The target is a BACON domain-containing protein from Bacteroidota: MITCLLFGVIAQANVNLRYYNKDSKTHKFEVKIAGSTKTVEFGSSRTASVTIQGGSEKAEIKTDCGWITVTNNSKIEIKDGCIVIK

The starting antibody Fv, numbered sequentially along each chain: VH: QVQLVQSGAEVKKPGSSVKVSCKASGYPFDDYTISWVRQAPGQGLEYLGIIILFMEFENYNEKFKGRVTITADKSTSTAYMELSSLRSEDTAVYYCARQPIETENQPKNDIVWGQGTMVTVSS VL: DVVMTQSPLSLPVTLGQPASISCRSSQSLLGSNKKSNLYWFQQRPGQSPRRLIYEVSNKASGVPDRFSGSGSGTDFTLKISRVEAEDVGVYYCMQRLTLNLTFGQGTKLEIK

This is the structural model for those sequences.
Amino acid sequence: MITCLLFGVIAQANVNLRYYNKDSKTHKFEVKIAGSTKTVEFGSSRTASVTIQGGSEKAEIKTDCGWITVTNNSKIEIKDGCIVIK
Amino acid sequence: QVQLVQSGAEVKKPGSSVKVSCKASGYPFDDYTISWVRQAPGQGLEYLGIIILFMEFENYNEKFKGRVTITADKSTSTAYMELSSLRSEDTAVYYCARQPIETENQPKNDIVWGQGTMVTVSS
Amino acid sequence: DVVMTQSPLSLPVTLGQPASISCRSSQSLLGSNKKSNLYWFQQRPGQSPRRLIYEVSNKASGVPDRFSGSGSGTDFTLKISRVEAEDVGVYYCMQRLTLNLTFGQGTKLEIK
């Protein structure tokens, strides 16, 4: 599919997160993005990048501490099932 | 081209400290990590610690936790490793390395090593 | 800590002959990313280590086809199909399952 950039057409927006999961367990969090709901996996004890696809630069993640809003290129720490944006 | 350039060789006396620099270029420094590894003459590789540049976090090998400090200056894209209370056993080549960031949607990046810094501890 | 054990520690090989190096980990290296976090490095005399193999079996850029890696779980192998003079050096396996990296003891490859 050829995307036309000359007329201000925006490439698909997603939420890319760079994270460090300090917990020794993998977390699978519910994520809402542009009205869709999906599960996203955050691997244990590692630094990684994950892309949440959905046509938005904002997403909401349900953690053990409640919902948190993240934006594209957010850098996050996961500890005790909760997220801190850095 | 991704590159890590380390400071030059050092000769130190027992009980002193050494601070080795590692200047990064060719990639977005703040989005990655820098680890430090040493190799004593004729010996294997030994992990010292890591700094995660996109957060305020360092992890150290427990063997060195009381003597090693890893820092970074994001404005100069430079990481530092300081080893205190030097002993003759600390004589080694010290390497910095950029670890890859795992991703589902990007090719894996190679681990990039600095050229090494010889630190000699002698009286 | 994840303990990495290499064998053999010394590997004299005749030029043109195959070589095989074993690496065993004290626990599974299969990460939550569904990939095994096992790497192989080559260190030629007087040089920095260079990556040969990442994630068990993937050759790094510029690594000759004669190098291959295999294995799963806790048991991994580096093979050189035909040893050349330039292959002299020490070979290390490394785990990157956690931030606390650990290395095998190294295997010194020498030409007989």

All structures and binding effects here are computed rather than measured, and may be mistaken.

Q: The starting design, our first parent, has no reliably modelled position on the target. Is VH D30E with VH T33G, both in CDR-H1, predicted to improve on it?

A: No, it is a step backward. One substitution lengthens an acid and the other removes a side chain, but the variant also lacks a dependable pose, so contacts cannot explain the result.

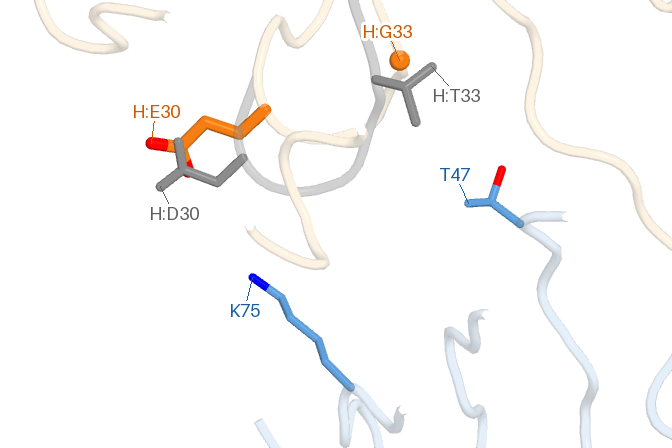
VH D30E and T33G beside target T47 and K75, with old side chains gray, new ones orange and target residues blue. Only one of the repeated predictions is pictured each time, with dashes for its possible hydrogen bonds; the text follows the consensus of the predictions, so the two can differ.

Q: Would VH M55L in CDR-H2 with VL T98D in CDR-L3 be predicted to bind more weakly than the parent, or more strongly?

A: More strongly, by prediction, and this becomes the parent. A credible pose emerges, with VH L55 against target Y20 and K86 and VL D98 grazing target S45. Leucine, less flexible than methionine, may settle better against the aromatic ring, though either substitution could be responsible.

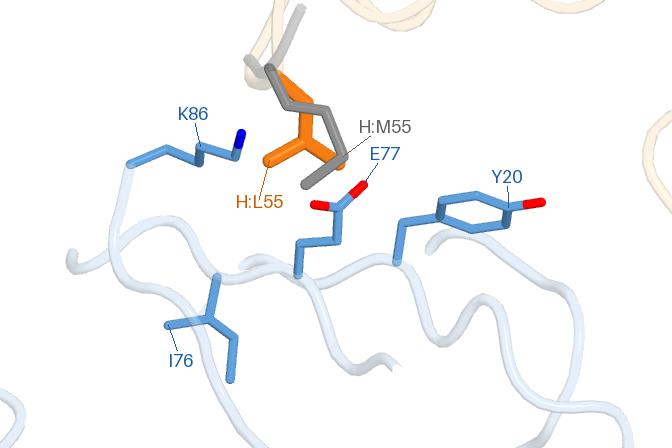
VH M55L with target Y20, I76, E77 and K86.

Q: VH D31 forms a salt bridge with target R18, and VH I101 in CDR-H3 rests on target A48. What is the predicted binding outcome of VH D31M with I101Y?

A: A large reduction, and the pose becomes uncertain. Methionine cannot pair with arginine's charge, and tyrosine may be too bulky for the isoleucine's place.

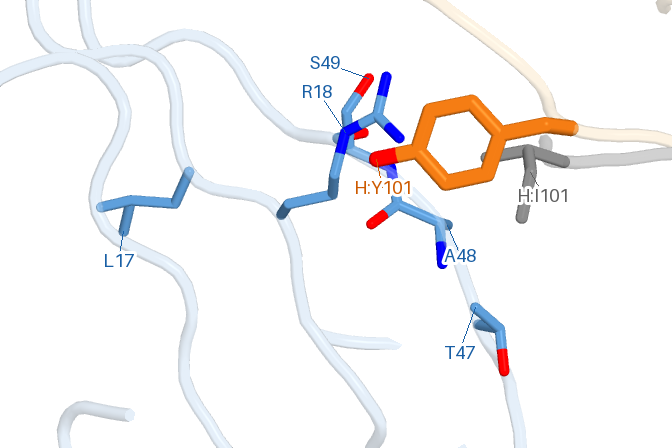
VH I101Y with target R18, T47, A48 and S49.

Q: VH T33 only brushes target T47, while VH F54 lies across target R18, Y19, T47 and K75. Is VH T33L with F54L predicted to improve on the parent?

A: No, it does worse, with no trustworthy pose. Leucine may be unable to cover the patch that the flat ring spans, but this pair does not separate the two effects.

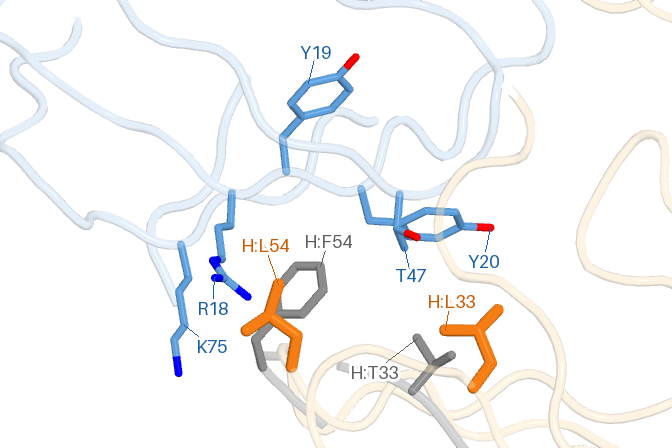
VH F54L and T33L with target R18, Y19, Y20, T47 and K75.

Q: VH Y32 makes no lasting contact, while VL S32 in CDR-L1 hydrogen-bonds to target T26 and the backbone of target S44. Would VH Y32S with VL S32D be expected to weaken binding or strengthen it?

A: Strengthen it, most likely, and both are kept. VH S32 remains unengaged. VL D32 leans on target K25 and T26, hydrogen-bonding to both the side chain and backbone of T26. A carboxylate plausibly suits these donors and the neighbouring lysine. Elsewhere, framework VH K74 now approaches target K75, a like charge.

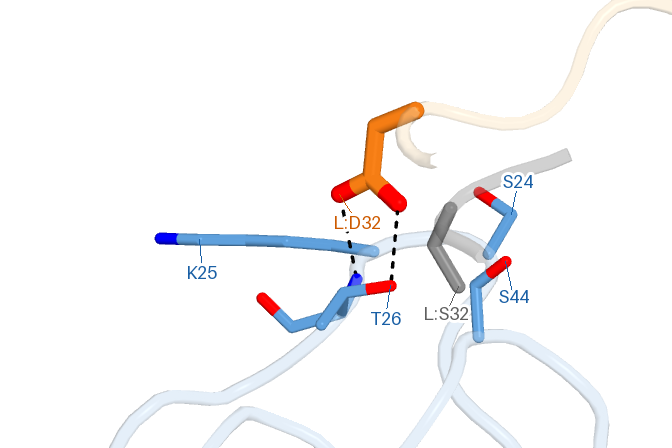
VL S32D with target S24, K25, T26 and S44, the old binder overlaid on the new pose.

Q: VH D31 still pairs with target R18, and VH F54 still covers target R18, Y19, T47 and K75. What binding outcome is expected from VH D31G with F54D?

A: A steep reduction, leaving no reliable pose. Glycine gives up the salt bridge, and aspartate puts a small charged group where a broad nonpolar ring sits. Both probably cost something.

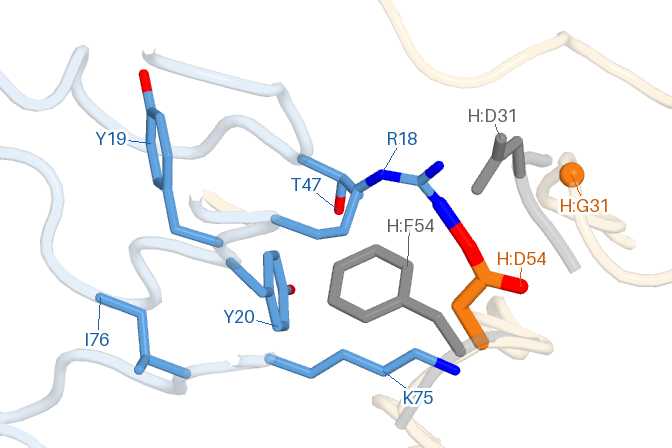
VH F54D and D31G with target R18, Y19, Y20, T47 and K75.

Q: VH D31T replaces that same partner of target R18, and VL L97I alters a residue whose backbone hydrogen-bonds to target S45. Is this variant predicted to be an improvement?

A: No, it falls behind the parent. VL I97 retains the backbone bond, but VH T31 has no stable contact, so the missing salt bridge is the likelier cause.

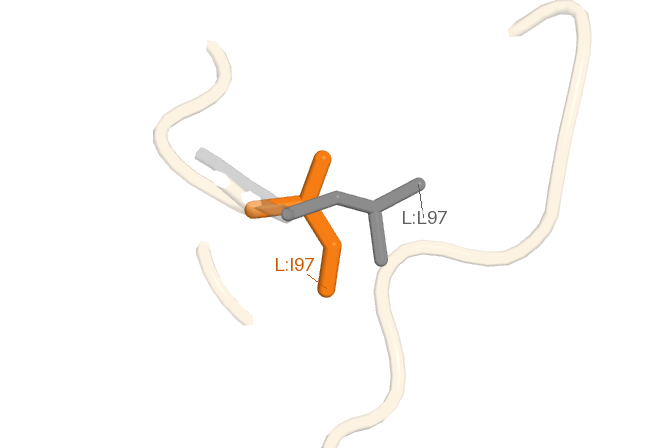
VL L97I, with no target residue near enough to draw.

Q: VH D30 forms salt bridges with target R18 and K75. In CDR-H3, VH E102 pairs with target R46, touches A48 and bonds backbone to backbone with T47 and S49. VH E104 grazes target V50, and VH K108 sits near target R46. Would VH D30E, E102P, E104Q and K108D together be expected to bind more weakly or more strongly?

A: More weakly, the prediction says. VH E30 only brushes its former partners, VH Q104 skims target S49 to T51, and VH D108 holds nothing. VH P102 keeps target A48 and S49 but loses R46 and T47, as fits a residue with neither charge nor backbone NH. These losses probably outweigh any relief from removing the lysine's repulsion.

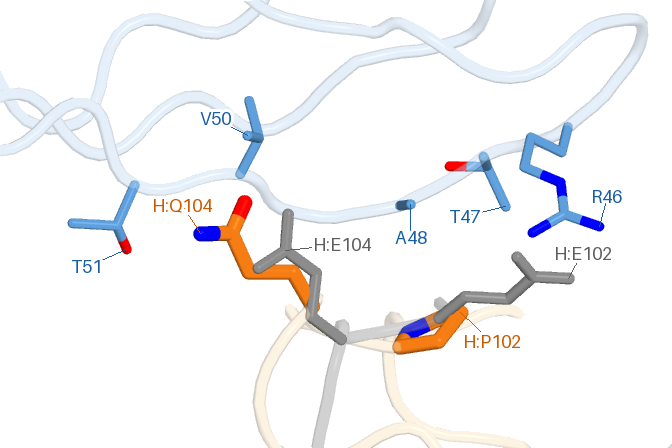
VH E102P and E104Q with target R46, T47, A48, V50 and T51.

Q: VH I52 nestles against target Y20 and T47, whereas VL R96 has no regular partner on the target. What is the computed outcome of VH I52Y with VL R96H?

A: A large reduction in predicted binding, and the antibody can no longer be placed with confidence. Crowding by the tyrosine is a reasonable guess, though VL R96H might disturb its own loop.

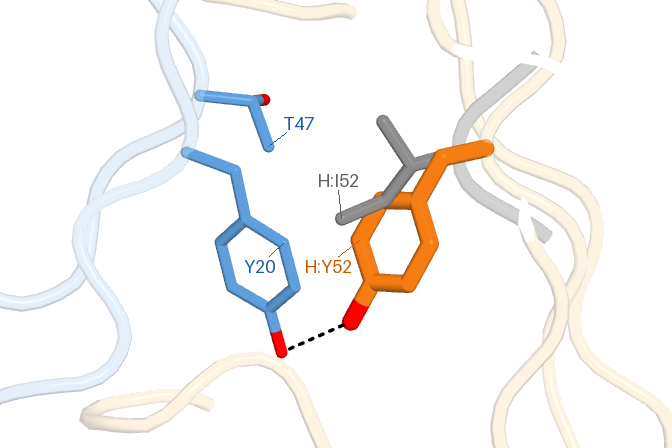
VH I52Y with target Y20 and T47.

Q: Consider VH I52 again, on target Y20 and T47, along with VH I101, now on target R18, T47 and A48. Is VH I52E with I101Y predicted to beat the parent?

A: No, it is a long step backward, again without a settled pose. Burying a charge at VH 52 and adding bulk at VH 101 could each spoil close nonpolar packing.

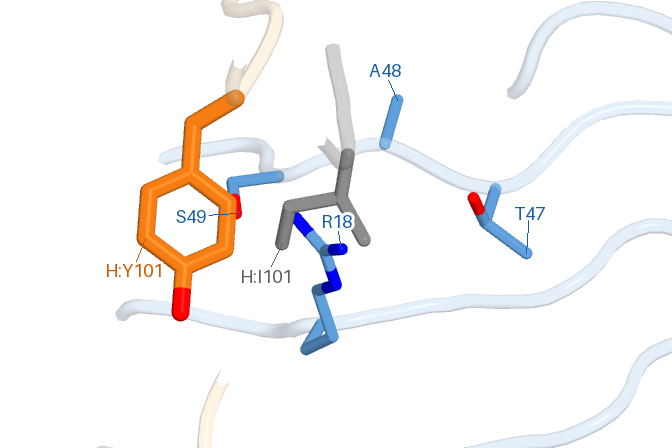
VH I101Y with target R18, T47, A48 and S49.

Q: VH F57 lies against target Y20 and K22, and VL G31 makes no consistent contact. Would VH F57Y with VL G31K be predicted to bind more weakly or more strongly?

A: More strongly, as modelled, and this is the new parent. VH Y57 preserves the ring's packing and adds a hydrogen bond to target K22. VL K31 reaches target S45, touching it and hydrogen-bonding to it. Either added polar contact could account for the gain.

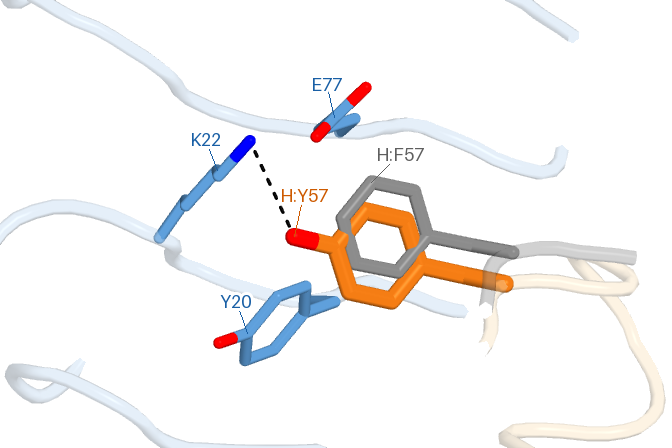
VH F57Y with target Y20, K22 and E77.

Q: VH I101 rests on target R18, T47 and A48, and VH T103 just reaches target S49. What is the predicted outcome of VH I101T with T103D?

A: A sharp reduction in computed binding. VH T101 contacts target A48 and S49 but leaves R18 and T47, while VH D103 still only grazes S49. VH Y57 also loses its bond to target K22. Taken with the tyrosine variants, this suggests that VH 101 needs isoleucine's size and nonpolar character, although it is never changed alone.

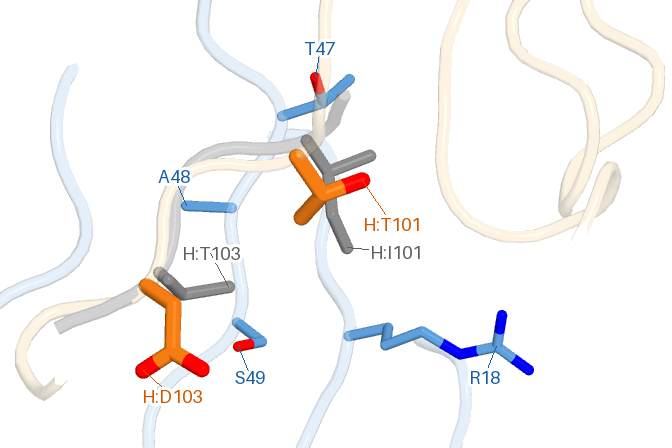
VH I101T and T103D with target R18, T47, A48 and S49.

Q: VH T33 lightly touches target T47, and VL N33, K35 and N37 have no persistent contacts. Is VH T33L with VL N33D, K35R and N37Q predicted to be an improvement?

A: Yes, and all four are carried forward. VH L33 now packs against target T47, perhaps filling a gap. VL D33 and Q37 stay unengaged, and VL R35 comes near the like charge of target R46. VL K31 gains packing and a hydrogen bond at target S44, VH L55 trades target Y20 for E77, and VH Y57 loses its bond to target K22. No single substitution can be credited, but tolerance of VH L33 here points to F54L as the problem in their earlier pairing.

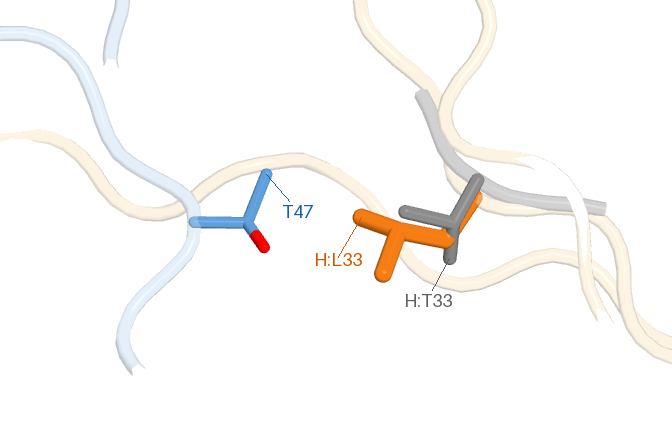
VH T33L with target T47.

Q: VH Y57 lies on target Y20 and K22, and VH E104 on target V50. VL K31 bonds to the backbone of target S44, while VL D98 bonds to target Y20 and touches S45. Would VH Y57R and E104I with VL K31L and D98N be expected to weaken binding or strengthen it?

A: Weaken it, by prediction. VH R57 finds a salt bridge with target E77, but gives up the ring's packing and sits near positive K22. VH I104, VL L31 and VL N98 make only glancing contacts. The lost packing and hydrogen bonds seem to outweigh the gains, which include a salt bridge from VH D30 to target K75.

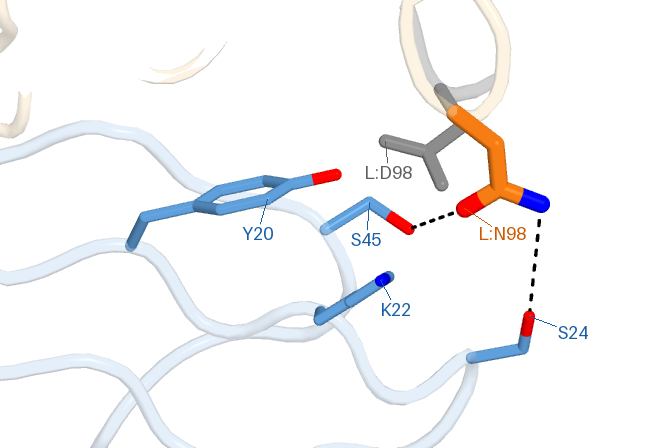
VL D98N with target Y20, K22, S24 and S45.

Q: VH D31 pairs with target R18, and VH L55 sits against target E77 and K86. What is the expected binding outcome of VH D31F with L55V?

A: A large reduction. VH F31 lies against target R18 without a salt bridge, and VH V55 keeps both neighbours. VH D30 gains a bridge to target K75, but VL D98 loses target Y20 and S45, and VL D32 its packing against target T26. The missing acid is a likely contributor, since every variant that removes it fares worse.

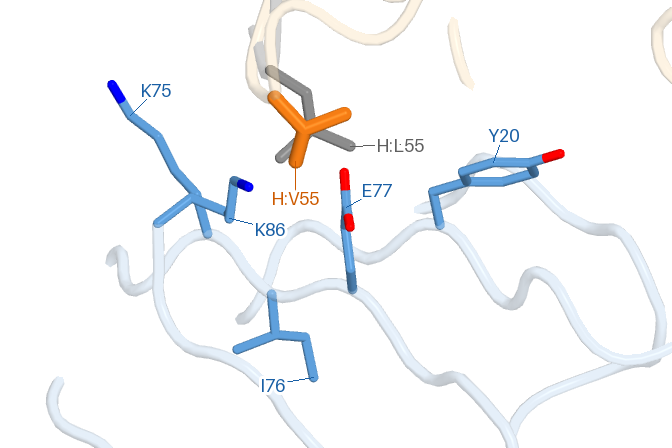
VH L55V with target Y20, K75, I76, E77 and K86.

The best design carries VH Y32S, T33L, M55L and F57Y with VL G31K, S32D, N33D, K35R, N37Q and T98D. It has a confidently modelled interface and is predicted to bind far better than the start: VH: QVQLVQSGAEVKKPGSSVKVSCKASGYPFDDSLISWVRQAPGQGLEYLGIIILFLEYENYNEKFKGRVTITADKSTSTAYMELSSLRSEDTAVYYCARQPIETENQPKNDIVWGQGTMVTVSS VL: DVVMTQSPLSLPVTLGQPASISCRSSQSLLKDDKRSQLYWFQQRPGQSPRRLIYEVSNKASGVPDRFSGSGSGTDFTLKISRVEAEDVGVYYCMQRLDLNLTFGQGTKLEIK

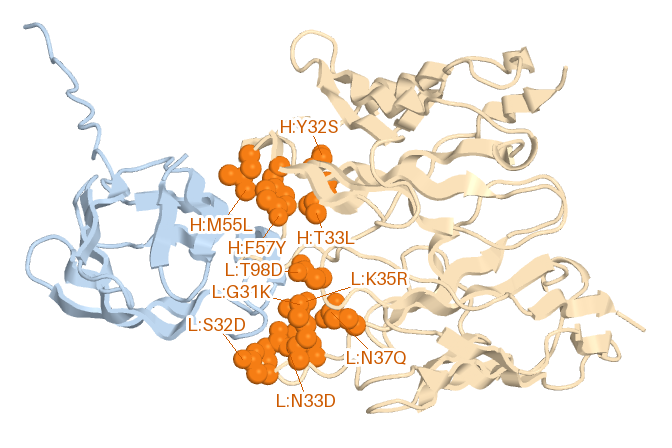
The final complex, with the target pale blue, the binder pale orange and substituted side chains as orange spheres.

What, then, does this target want? The predictions favor acids facing its arginines: VH D30 and D31 at target R18, and VH E102 at target R46, with a backbone able to pair with the target strand at T47 and S49. They favor medium aliphatic side chains at VH 33, 52 and 101 around target T47, and leucine at VH 55. Rings suit VH 54, over target R18, Y19, T47 and K75, and VH 57, beside target Y20 and K22. From VL they favor hydrogen-bonding groups, with K31, D32 and D98 meeting target S44, T26 and Y20 respectively.

Because the substitutions come in groups, each preference is an inference. Within that limit, the predictions argue against removing the acid at VH 31, losing the ring at VH 54 or 57, putting proline at VH 102, and placing bulky or polar side chains at VH 52 or 101.